Scientist: The surface we want an antibody to hold is mostly helix, studded with acidic side chains, with a histidine and a few greasy residues between them. What makes that hard?

Colleague: Acids hold water tightly, so a binder has to repay them with opposite charge or hydrogen bonds while still burying enough nonpolar surface to stick. Too much of either leaves the other unmet.

Scientist: The target is a Spx/MgsR family RNA polymerase-binding regulatory protein from the Bacteroidota/Chlorobiota group. The binder is an antibody Fv, numbered sequentially along each chain.

Target sequence: MLLVIGIKNCNTIQKTLKWLDEKGVEYDFRDVKKDPLSDEELHDIVSKLSLETVINKRGTKWRSLDVADKNLNDQELFDLLADNQTMIKRPVIYRDEAVLIGFDEEAFTAFLELD

Starting heavy and light chains: VH: EVQLQESGPSLVKPSQTLSLTCSVTGDSIANHFWSWIRKFPGNKLEYMGYIYGDRRIYYHPSLKSRISITRDTSKNQYYLQLNSVTTEDTATYYCARWLGLYWGQGTSVTVSS VL: DIVLTQSPATLSVTPGDSVSLSCRASQSVSFFLHWYQQKSHESPRLLIKYASRLESGIPSRFSGSGSGTDFTLSINSVETEDFGMYFCQQDNILPTTFGGGTKLEIK

Here is the predicted structure of the unmutated complex.
């Protein structure tokens, strides 16, 4: 059973869920807008993938925070991400303790061990 | 306030299985990471593993062949089984929320014939 | 595994002194470094999480600093209840590891 983490009404999430449905893969979905990650849950993702990989710096939310010139350290970035979880790149997918981020059909196939 | 309490035998014979229970109050174990950690004589600490949900389980590589961590959400408890114990497994065993941030009271276990 | 080296091994002080305890990691742990106090026959008590965040209920005389490989726990004006063992933990890279501890004792 996979866990897919993201924002329910996001196009990338809908594409991900459709792809999983077509492959017959069972999953649970967690919407971070309704059920935000705890610091511990975010910690697990960041320690496995890195802050650089997890933060979506290309979105309007990152730009609206106007923090690029502030030279934030990693702890400050982690806190910002915890408080603004729409900046987490999506999807985040857990298979057991292993985690993958972003939509990529080839990466998904390898990660899920599909034919 | 989250509280964790370990329970189980204080004496186990070599080659037997050590079985411990962590009882949690103040929060549901259905979410979050729940860990086992042990402290050897001489104050050395060793992380043993965690359980998060039904499928996210981590075991320390040195213990992987003989450790099992399970849970029962209806009882709000999670469990440690350590197979084939030796005297080197004598330690104080702690349950903990996350990877050690919030610890239980600890239970002393001696492995001796 | 990441080795955490704490120094000094023992620190003897008089109440009212200010002290700093060191934790050095064998490779970067970013800010995923935590500090605990453990008194005899008690469980570890979290003081500082994520290098510098004071845990709720911990006196403000405790503070933490550092990132990467070098971390410091500071106690401003040590009180009698502060004597005991202090150890650090990293949880950036599994398995999480612990330092060997610093014993803070009365001079």
């Amino acid at each position: 059973m996979l866990l897919v983490i993201g924002i329910k009404n996001c196009n990338t999430i809908q594409k991900t869920l459709k792809w999983l449905d077509e492959k017959g893969v069972e999953y649970d979905f967690r919407d971070v807008k309704k059920d935000p990650l705890s610091d511990e849950e975010l910690h697990d993702i960041v320690s496995k993938l890195s802050l650089e990989t997890v933060i979506n710096k290309r979105g309007t939310k990152w730009r609206s925070l106007d923090v690029a010139d502030k030279n934030l350290n990693d702890q400050e970035l982690f806190d910002l991400l915890a408080d603004n979880q729409t900046m987490i790149k999506r999807p985040v997918i857990y298979r057991d303790e292993a985690v993958l981020i972003g939509f990529d059909e080839e990466a998904f196939t390898a990660f899920l061990e599909l034919d | 306030e989250v509280q964790l309490q370990e329970s189980g035998p204080s004496l186990v014979k070599p080659s037997q299985t050590l079985s411990l229970t962590c009882s949690v109050t103040g929060d549901s174990i259905a979410n979050h990471f729940w860990s086992w950690i042990r402290k050897f004589p001489g104050n050395k600490l060793e992380y043993m593993g965690y359980i998060y949900g039904d499928r996210r389980i981590y075991y320390h590589p040195s213990l992987k062949s003989r450790i099992s961590i399970t849970r029962d959400t209806s009882k709000n408890q999670y469990y440690l089984q350590l197979n084939s114990v030796t005297t080197e497994d004598t330690a104080t065993y702690y349950c903990a929320r996350w990877l050690g941030l919030y610890w239980g009271q600890g239970t002393s276990v001696t492995v001796s014939s | 595994d990441i080795v955490l080296t704490q120094s000094p091994a023992t620190l003897s002080v008089t109440p009212g002194d200010s002290v700093s305890l060191s934790c050095r990691a064998s490779q970067s742990v970013s800010f995923f470094l935590h500090w605990y106090q453990q008194k005899s026959h008690e469980s570890p008590r979290l003081l500082i999480k994520y290098a510098s965040r004071l845990e709720s209920g911990i006196p403000s005389r405790f503070s933490g600093s550092g990132s990467g490989t070098d971390f410091t726990l500071s106690i401003n004006s040590v009180e009698t209840e502060d004597f005991g063992m202090y150890f650090c933990q990293q949880d950036n890279i599994l398995p999480t590891t612990f330092g060997g501890g610093t014993k803070l004792e009365i001079k």

Colleague: Everything I describe, structures and outcomes alike, is computed by a prediction model rather than measured, and real binding may differ. In the starting model, the heavy chain covers target E40, E41 and D44, with heavy R97 in a salt bridge to E40. The light chain covers H43, V46 and the stretch from D74 to D79.

Scientist: First, heavy R55L in CDR-H2 with light Y50F in CDR-L2. What happens?

Colleague: That variant is less likely to bind, by the model, so the parent stays. Heavy L55 still packs on target M1, as R55 did. Light Y50 hydrogen-bonds to H43 and packs on it; F50 keeps the packing, adds D39 and F78, but has no hydroxyl for the hydrogen bond. That loss may matter, though the pair was tested together.

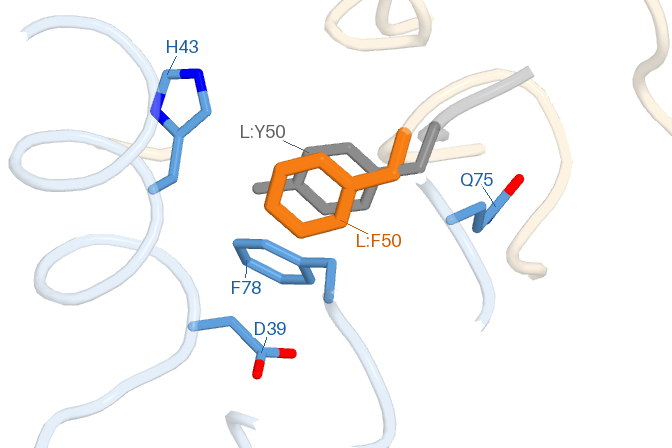
Light Y50F with target D39, H43, Q75 and F78; the old side chain is gray, the new one orange and the target's residues blue. In every panel, a dashed line is a polar contact in that particular model; the text goes by what most predictions agree on, which may be fewer bonds.

Scientist: Next, heavy Y50D in CDR-H2 and light F32R in CDR-L1.

Colleague: Far less likely to bind, by the model. Heavy Y50 only grazes D44, K48 and E97, while light F32 packs on H43 and V46. The model finds no placement it trusts for the variant, so there are no new contacts to compare. One plausible reason is that R32 puts a charge where an aromatic ring had nonpolar contact. The parent is unchanged.

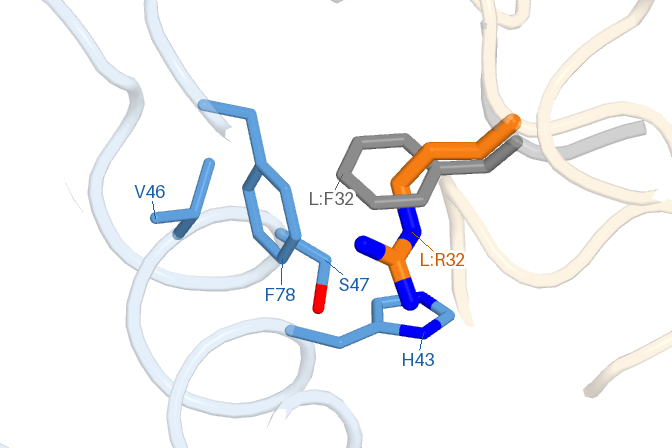
Light F32R, laid onto the earlier design's pose, with target H43, V46, S47 and F78.

Scientist: Then heavy F33L in CDR-H1 and light S30A in CDR-L1?

Colleague: Again far less likely to bind, by the model, and the parent stands. Heavy F33 lies across E40, E41 and D44, and light S30 hydrogen-bonds to D74. Alanine cannot make that side-chain bond, and leucine lacks the flat ring, but with no reliable pose the two losses can't be weighed separately.

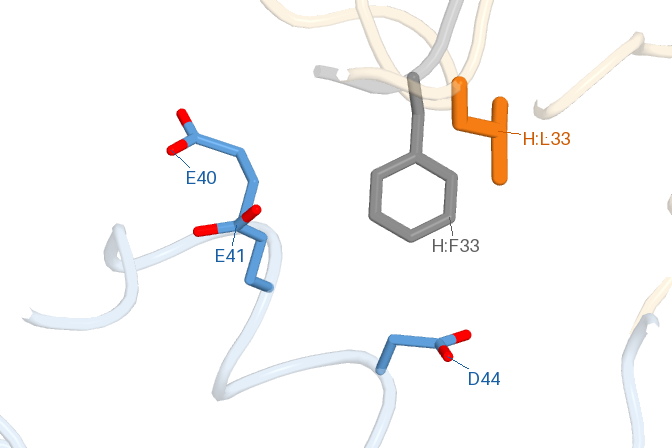
Heavy F33L with target E40, E41 and D44.

Scientist: What if heavy F33L is paired with light Y50F instead?

Colleague: The model rates this variant far less likely to bind too. It puts at risk the ring over E40, E41 and D44 and the tyrosine's hydrogen bond to H43. Y50F was also in the first variant, which had a smaller drop and a readable pose. That hints that F33L adds harm, without proving it. We keep the parent.

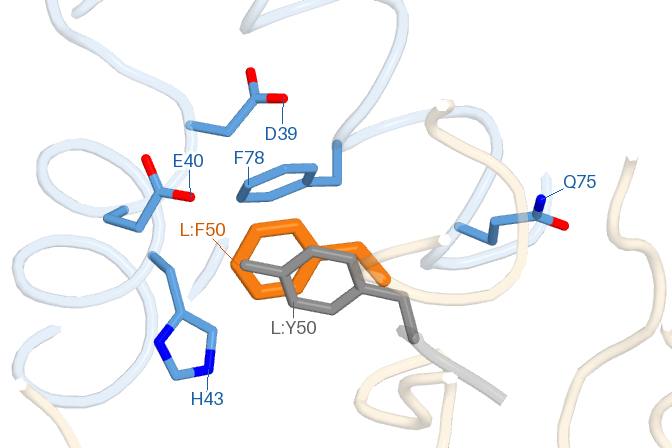
Light Y50F with target D39, E40, H43, Q75 and F78.

Scientist: And heavy F33L with heavy Y52S, both on the heavy chain?

Colleague: By the model, far less likely to bind. Heavy Y52 packs on E41 and hydrogen-bonds to it, next to F33's patch. Serine keeps a hydroxyl but is much smaller, so this edit pair probably strips away aromatic surface. The variant's own position is too uncertain to read, and the parent holds.

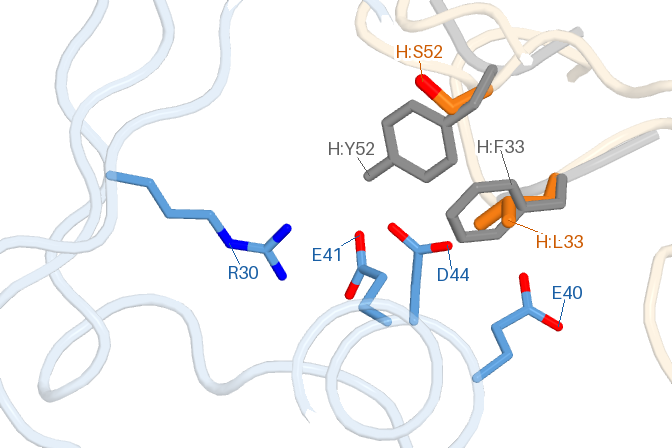
Heavy F33L and heavy Y52S with target R30, E40, E41 and D44.

Scientist: Turn to CDR-L1: light F31I/F32S.

Colleague: Also far less likely to bind, by the model. Light F31 packs on D74, Q75 and F78, and F32 on H43 and V46. Both rings go at once, and serine is small and polar, so lost nonpolar packing is the likely cause. No dependable pose comes back, and the parent is kept.

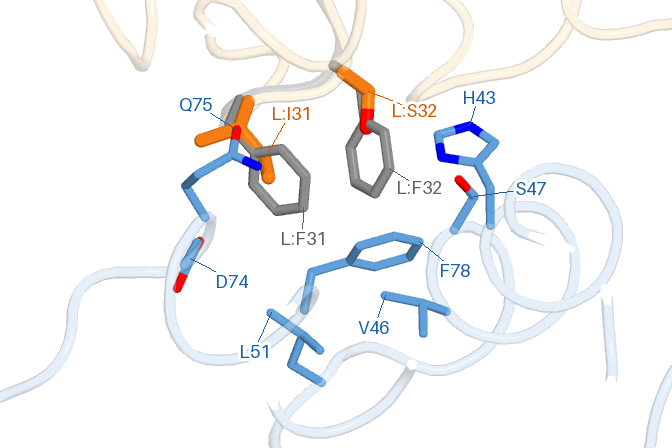
Light F31I and light F32S with target H43, V46, S47, L51, D74, Q75 and F78.

Scientist: Heavy F33L again, now with light F31P?

Colleague: Less likely to bind, by the model, though this time there is a pose, and it has shifted. Heavy L33 has no lasting contact with the target. Light P31 still packs on Q75 and F78 but leaves D74. Heavy Y52 loses E41 altogether; heavy W98 reaches E41, and L101 and Y102 pick up E40. Those gains don't seem to make up for the aromatic contacts lost. The parent remains.

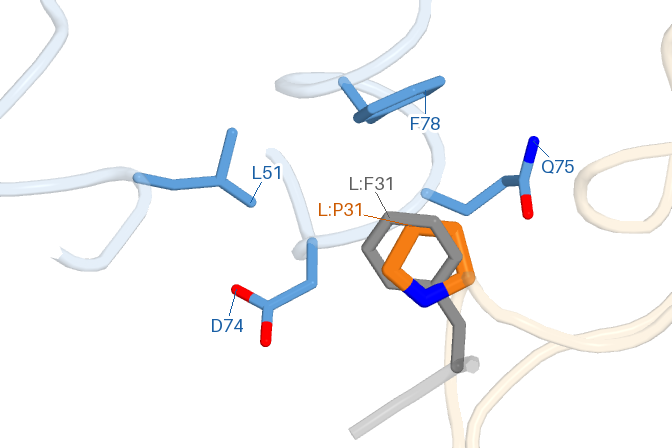
Light F31P with target L51, D74, Q75 and F78.

Scientist: Light F31L with light R53N, the second in CDR-L2?

Colleague: This variant is less likely to bind, by the model. L31 still packs on D74 and Q75 but no longer on F78. R53 forms a salt bridge with D79; N53, being uncharged, hydrogen-bonds to Q75 instead. Light Y50 and S52 both lose their hydrogen bonds to Q75, while D91 gains one to H43. Losing the charge pair is a reasonable suspect, but not an isolated one. No change to the parent.

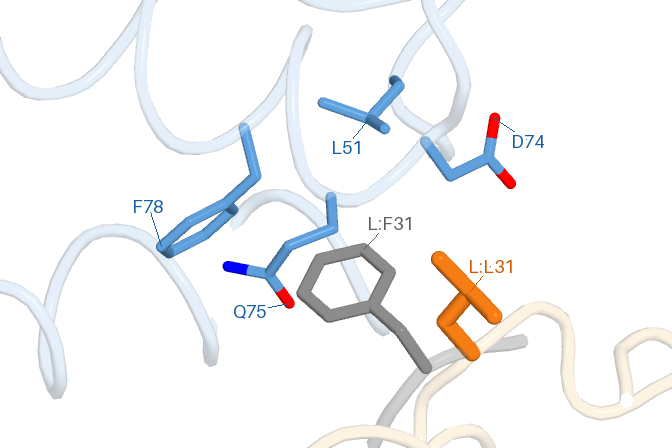
Light F31L with target L51, D74, Q75 and F78.

Scientist: Light F31N with light D91Y in CDR-L3.

Colleague: Far less likely to bind, by the model, and the parent stays in place. F31's packing gives way to a small polar side chain, which probably suits F78 poorly. D91 packs on H43 and also bonds to it through its backbone. How Y91 would sit is unknown, since the predicted pose can't be relied on.

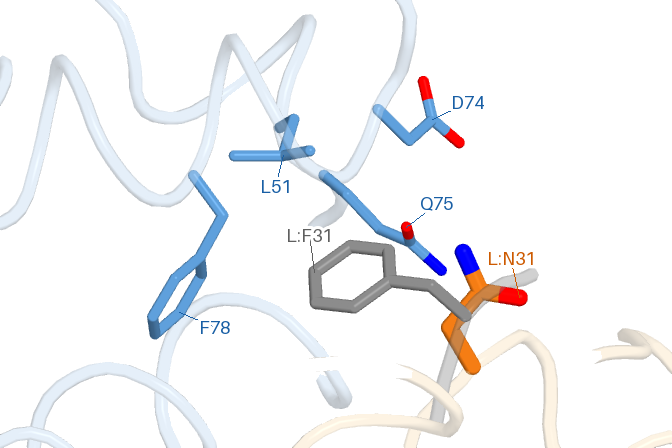
Light F31N with target L51, D74, Q75 and F78.

Scientist: Two asparagines on the heavy chain, F33N/Y52N?

Colleague: The model makes it less likely to bind. N33 just brushes E40, and N52 has no stable contact, so the packing on E41 and D44 from these positions is gone. Heavy H32 moves onto E40 and Y50 hydrogen-bonds to E97, but heavy D54 now lies near E41, acid against acid. Small polar side chains seem a poor trade for two aromatic ones here. The parent is retained.

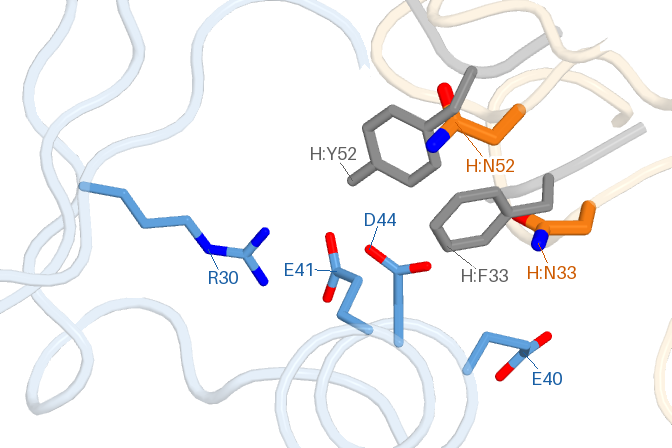
Heavy F33N and heavy Y52N with target R30, E40, E41 and D44.

Scientist: Heavy D54V in CDR-H2, with light N92L in CDR-L3?

Colleague: More likely to bind, by the model, so both edits carry forward into a new parent. Heavy position 54 has no steady contact before or after. Light N92 hardly meets S47, whereas L92 packs on it. Light Y50 and S52 lose hydrogen bonds to Q75, so the gain isn't free. Removing an acid from a binder facing an acidic surface may help as well, but the pair can't be split.

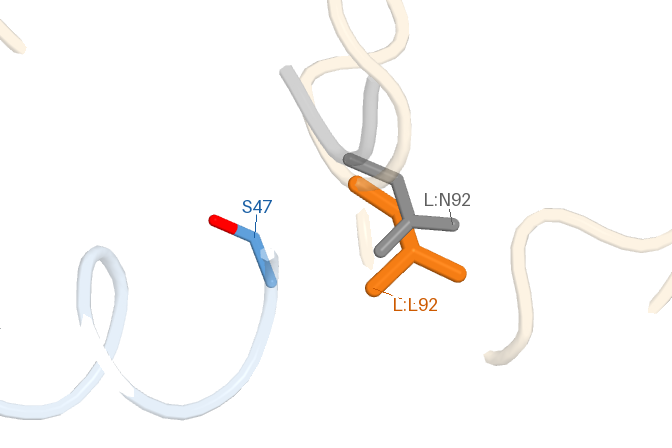
Light N92L with target S47.

Scientist: On that parent, light F32K/L92G?

Colleague: Far less likely to bind, by the model; the parent with V54 and L92 stands. F32 packs on H43, and L92 on S47. Lysine brings charge in place of a ring, and glycine has no side chain to pack with. Either could hurt, and the model offers no trustworthy pose to decide between them.

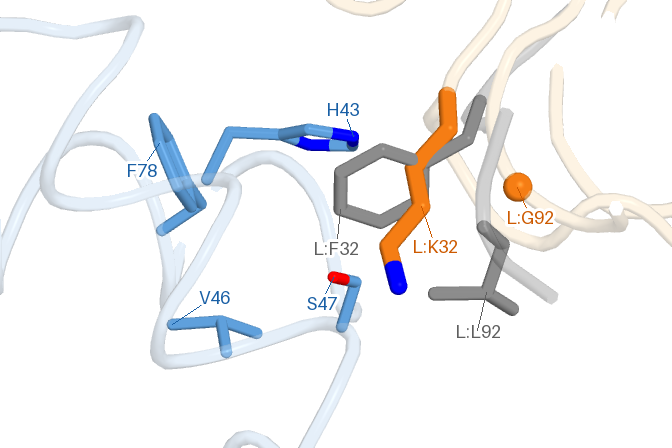
Light F32K and light L92G with target H43, V46, S47 and F78.

Scientist: Heavy Y52K with light L92S? A lysine facing E41 sounds sensible.

Colleague: Yet it is less likely to bind, by the model. K52 does form a salt bridge with E41 and packs on it, while S92 makes only passing contact with S47. Heavy R55 swaps its salt bridge to D96 for packing on M1. The new charge pair evidently isn't enough, perhaps because leucine's nonpolar contact is lost. We return to the parent.

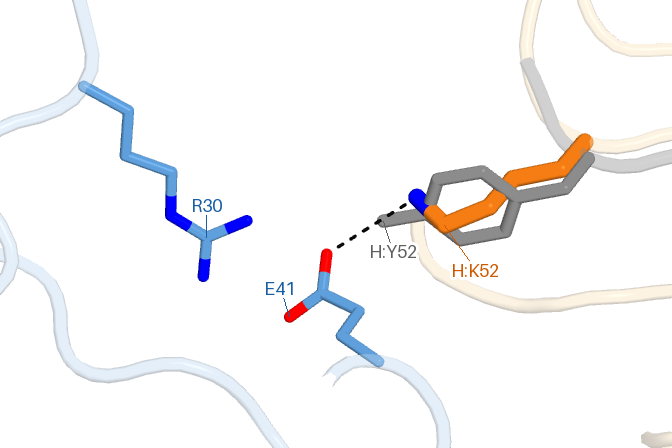
Heavy Y52K with target R30 and E41.

Scientist: Heavy W98T in CDR-H3, with light D91T?

Colleague: Less likely to bind, by the model, and the parent is unaltered. W98 packs on E40 and H43; T98 packs on and hydrogen-bonds to E40 but loses H43. T91 keeps the backbone bond to H43 without D91's packing. Both edits thin the cover over H43, a likely reason for the drop, even though heavy H32 gains contact with E40.

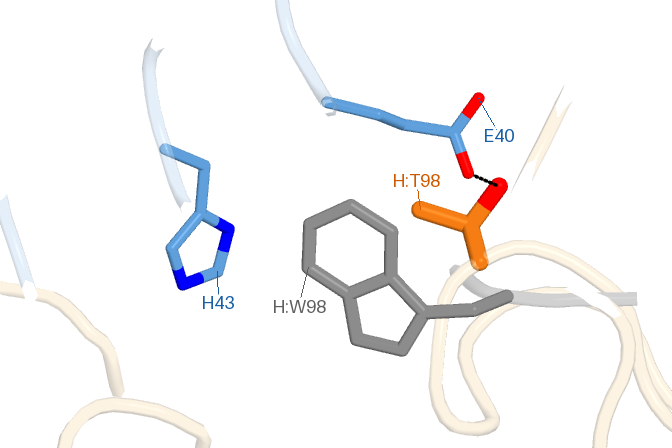
Heavy W98T with target E40 and H43.

Scientist: Heavy F33H with light F31L? Histidine is at least aromatic.

Colleague: Still far less likely to bind, by the model. Histidine keeps a ring, but a smaller and more polar one, which may pack less well on E40, E41 and D44. L31 replaces the ring over D74, Q75 and F78. With the pose unresolved, blame can't be assigned, and the parent persists.

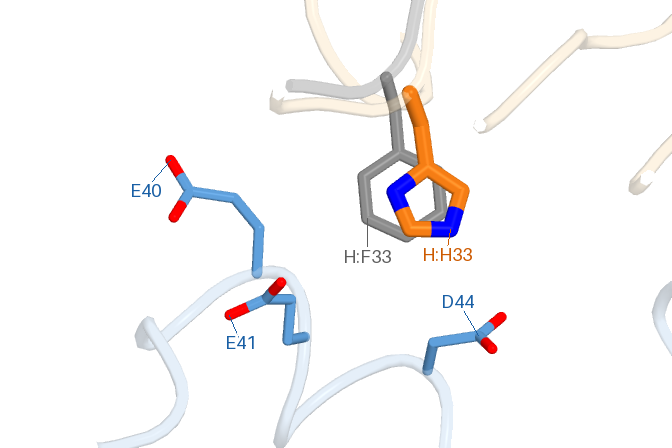
Heavy F33H, laid onto the earlier design's pose, with target E40, E41 and D44.

Scientist: Heavy I57T in CDR-H2 and light S52N in CDR-L2?

Colleague: More likely to bind, by the model, and both edits join the parent. Light S52 barely meets Q75 in that parent; N52 hydrogen-bonds to it, amide to amide, a natural match. T57 only skims D96 and E97. Heavy Y52 now also packs on L3 and Y94, and V54 bonds backbone to backbone with M1. Against that, heavy F33 leaves E40, and R55 and light S30 lose their bonds to D96 and D74.

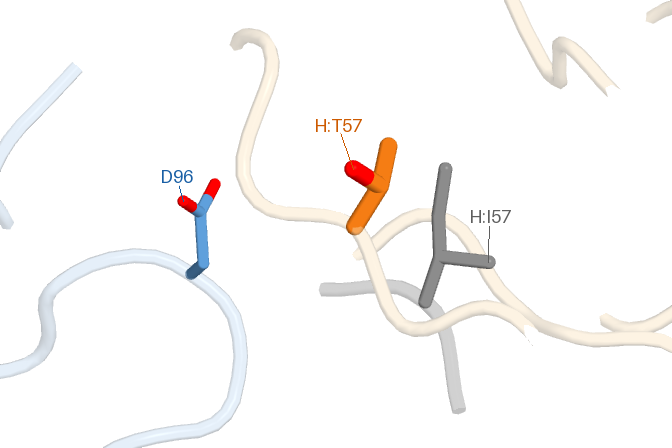
Heavy I57T with target D96.

Scientist: Heavy Y52F with light F32L?

Colleague: The model calls it far less likely to bind, so the parent keeps Y52 and F32. Y52 packs on L3, E41 and Y94 and hydrogen-bonds to E41; phenylalanine can't make that bond. F32 packs on H43, where leucine has no ring. No credible pose shows which loss counts more.

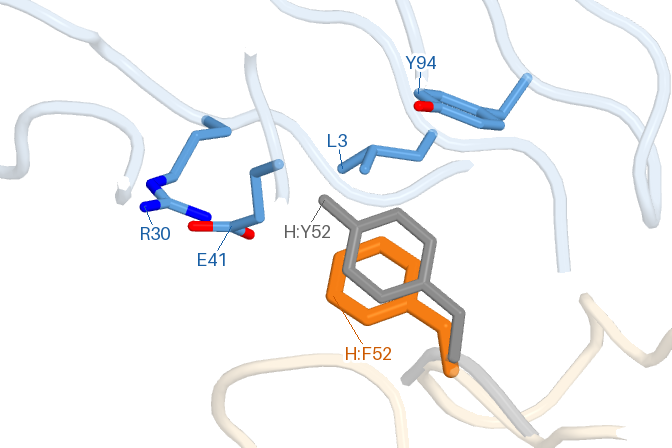
Heavy Y52F, laid onto the earlier design's pose, with target L3, R30, E41 and Y94.

Scientist: So which design comes out best?

Colleague: The parent carrying heavy D54V/I57T and light S52N/N92L. By the model it is more likely to bind than the start, with moderate confidence in its interface.

Final heavy and light chains: VH: EVQLQESGPSLVKPSQTLSLTCSVTGDSIANHFWSWIRKFPGNKLEYMGYIYGVRRTYYHPSLKSRISITRDTSKNQYYLQLNSVTTEDTATYYCARWLGLYWGQGTSVTVSS VL: DIVLTQSPATLSVTPGDSVSLSCRASQSVSFFLHWYQQKSHESPRLLIKYANRLESGIPSRFSGSGSGTDFTLSINSVETEDFGMYFCQQDLILPTTFGGGTKLEIK

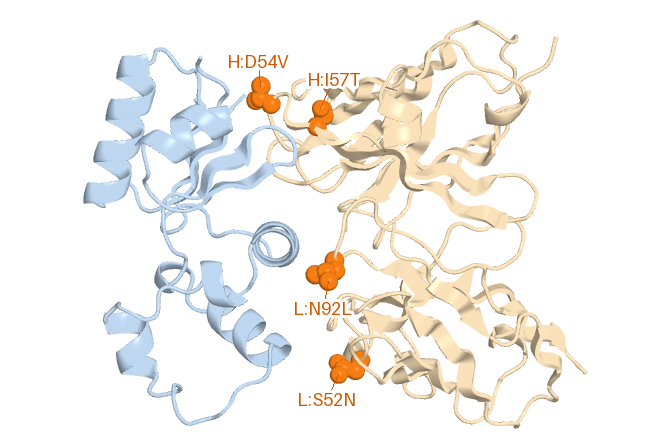
The whole final complex, target pale blue and binder pale orange, with the side chains that differ from the start as orange spheres.

Scientist: What does this target want from a binder, then?

Colleague: The predictions favor aromatic side chains at the core. Heavy F33 and Y52 cover E41 and its neighbors, heavy W98 covers E40, H43 and D44, and light F31 and F32 cover F78 and H43. Every replacement tried at these positions did worse, though always alongside another edit. At heavy 52, a tyrosine that both packs and hydrogen-bonds is favored over F, K, N or S.

Scientist: And around that core?

Colleague: Polar groups that match their partners: light Y50 bonding to H43, N52 to Q75, R53 in a salt bridge with D79. Leucine at light 92 is favored for packing on S47, and its replacements by G and S both came in losing pairs. Avoid charged or small polar side chains in place of the aromatic ones, and don't count on a new salt bridge to pay for lost packing. Because the edits came in pairs, each of these is a lead to test singly, not a settled rule.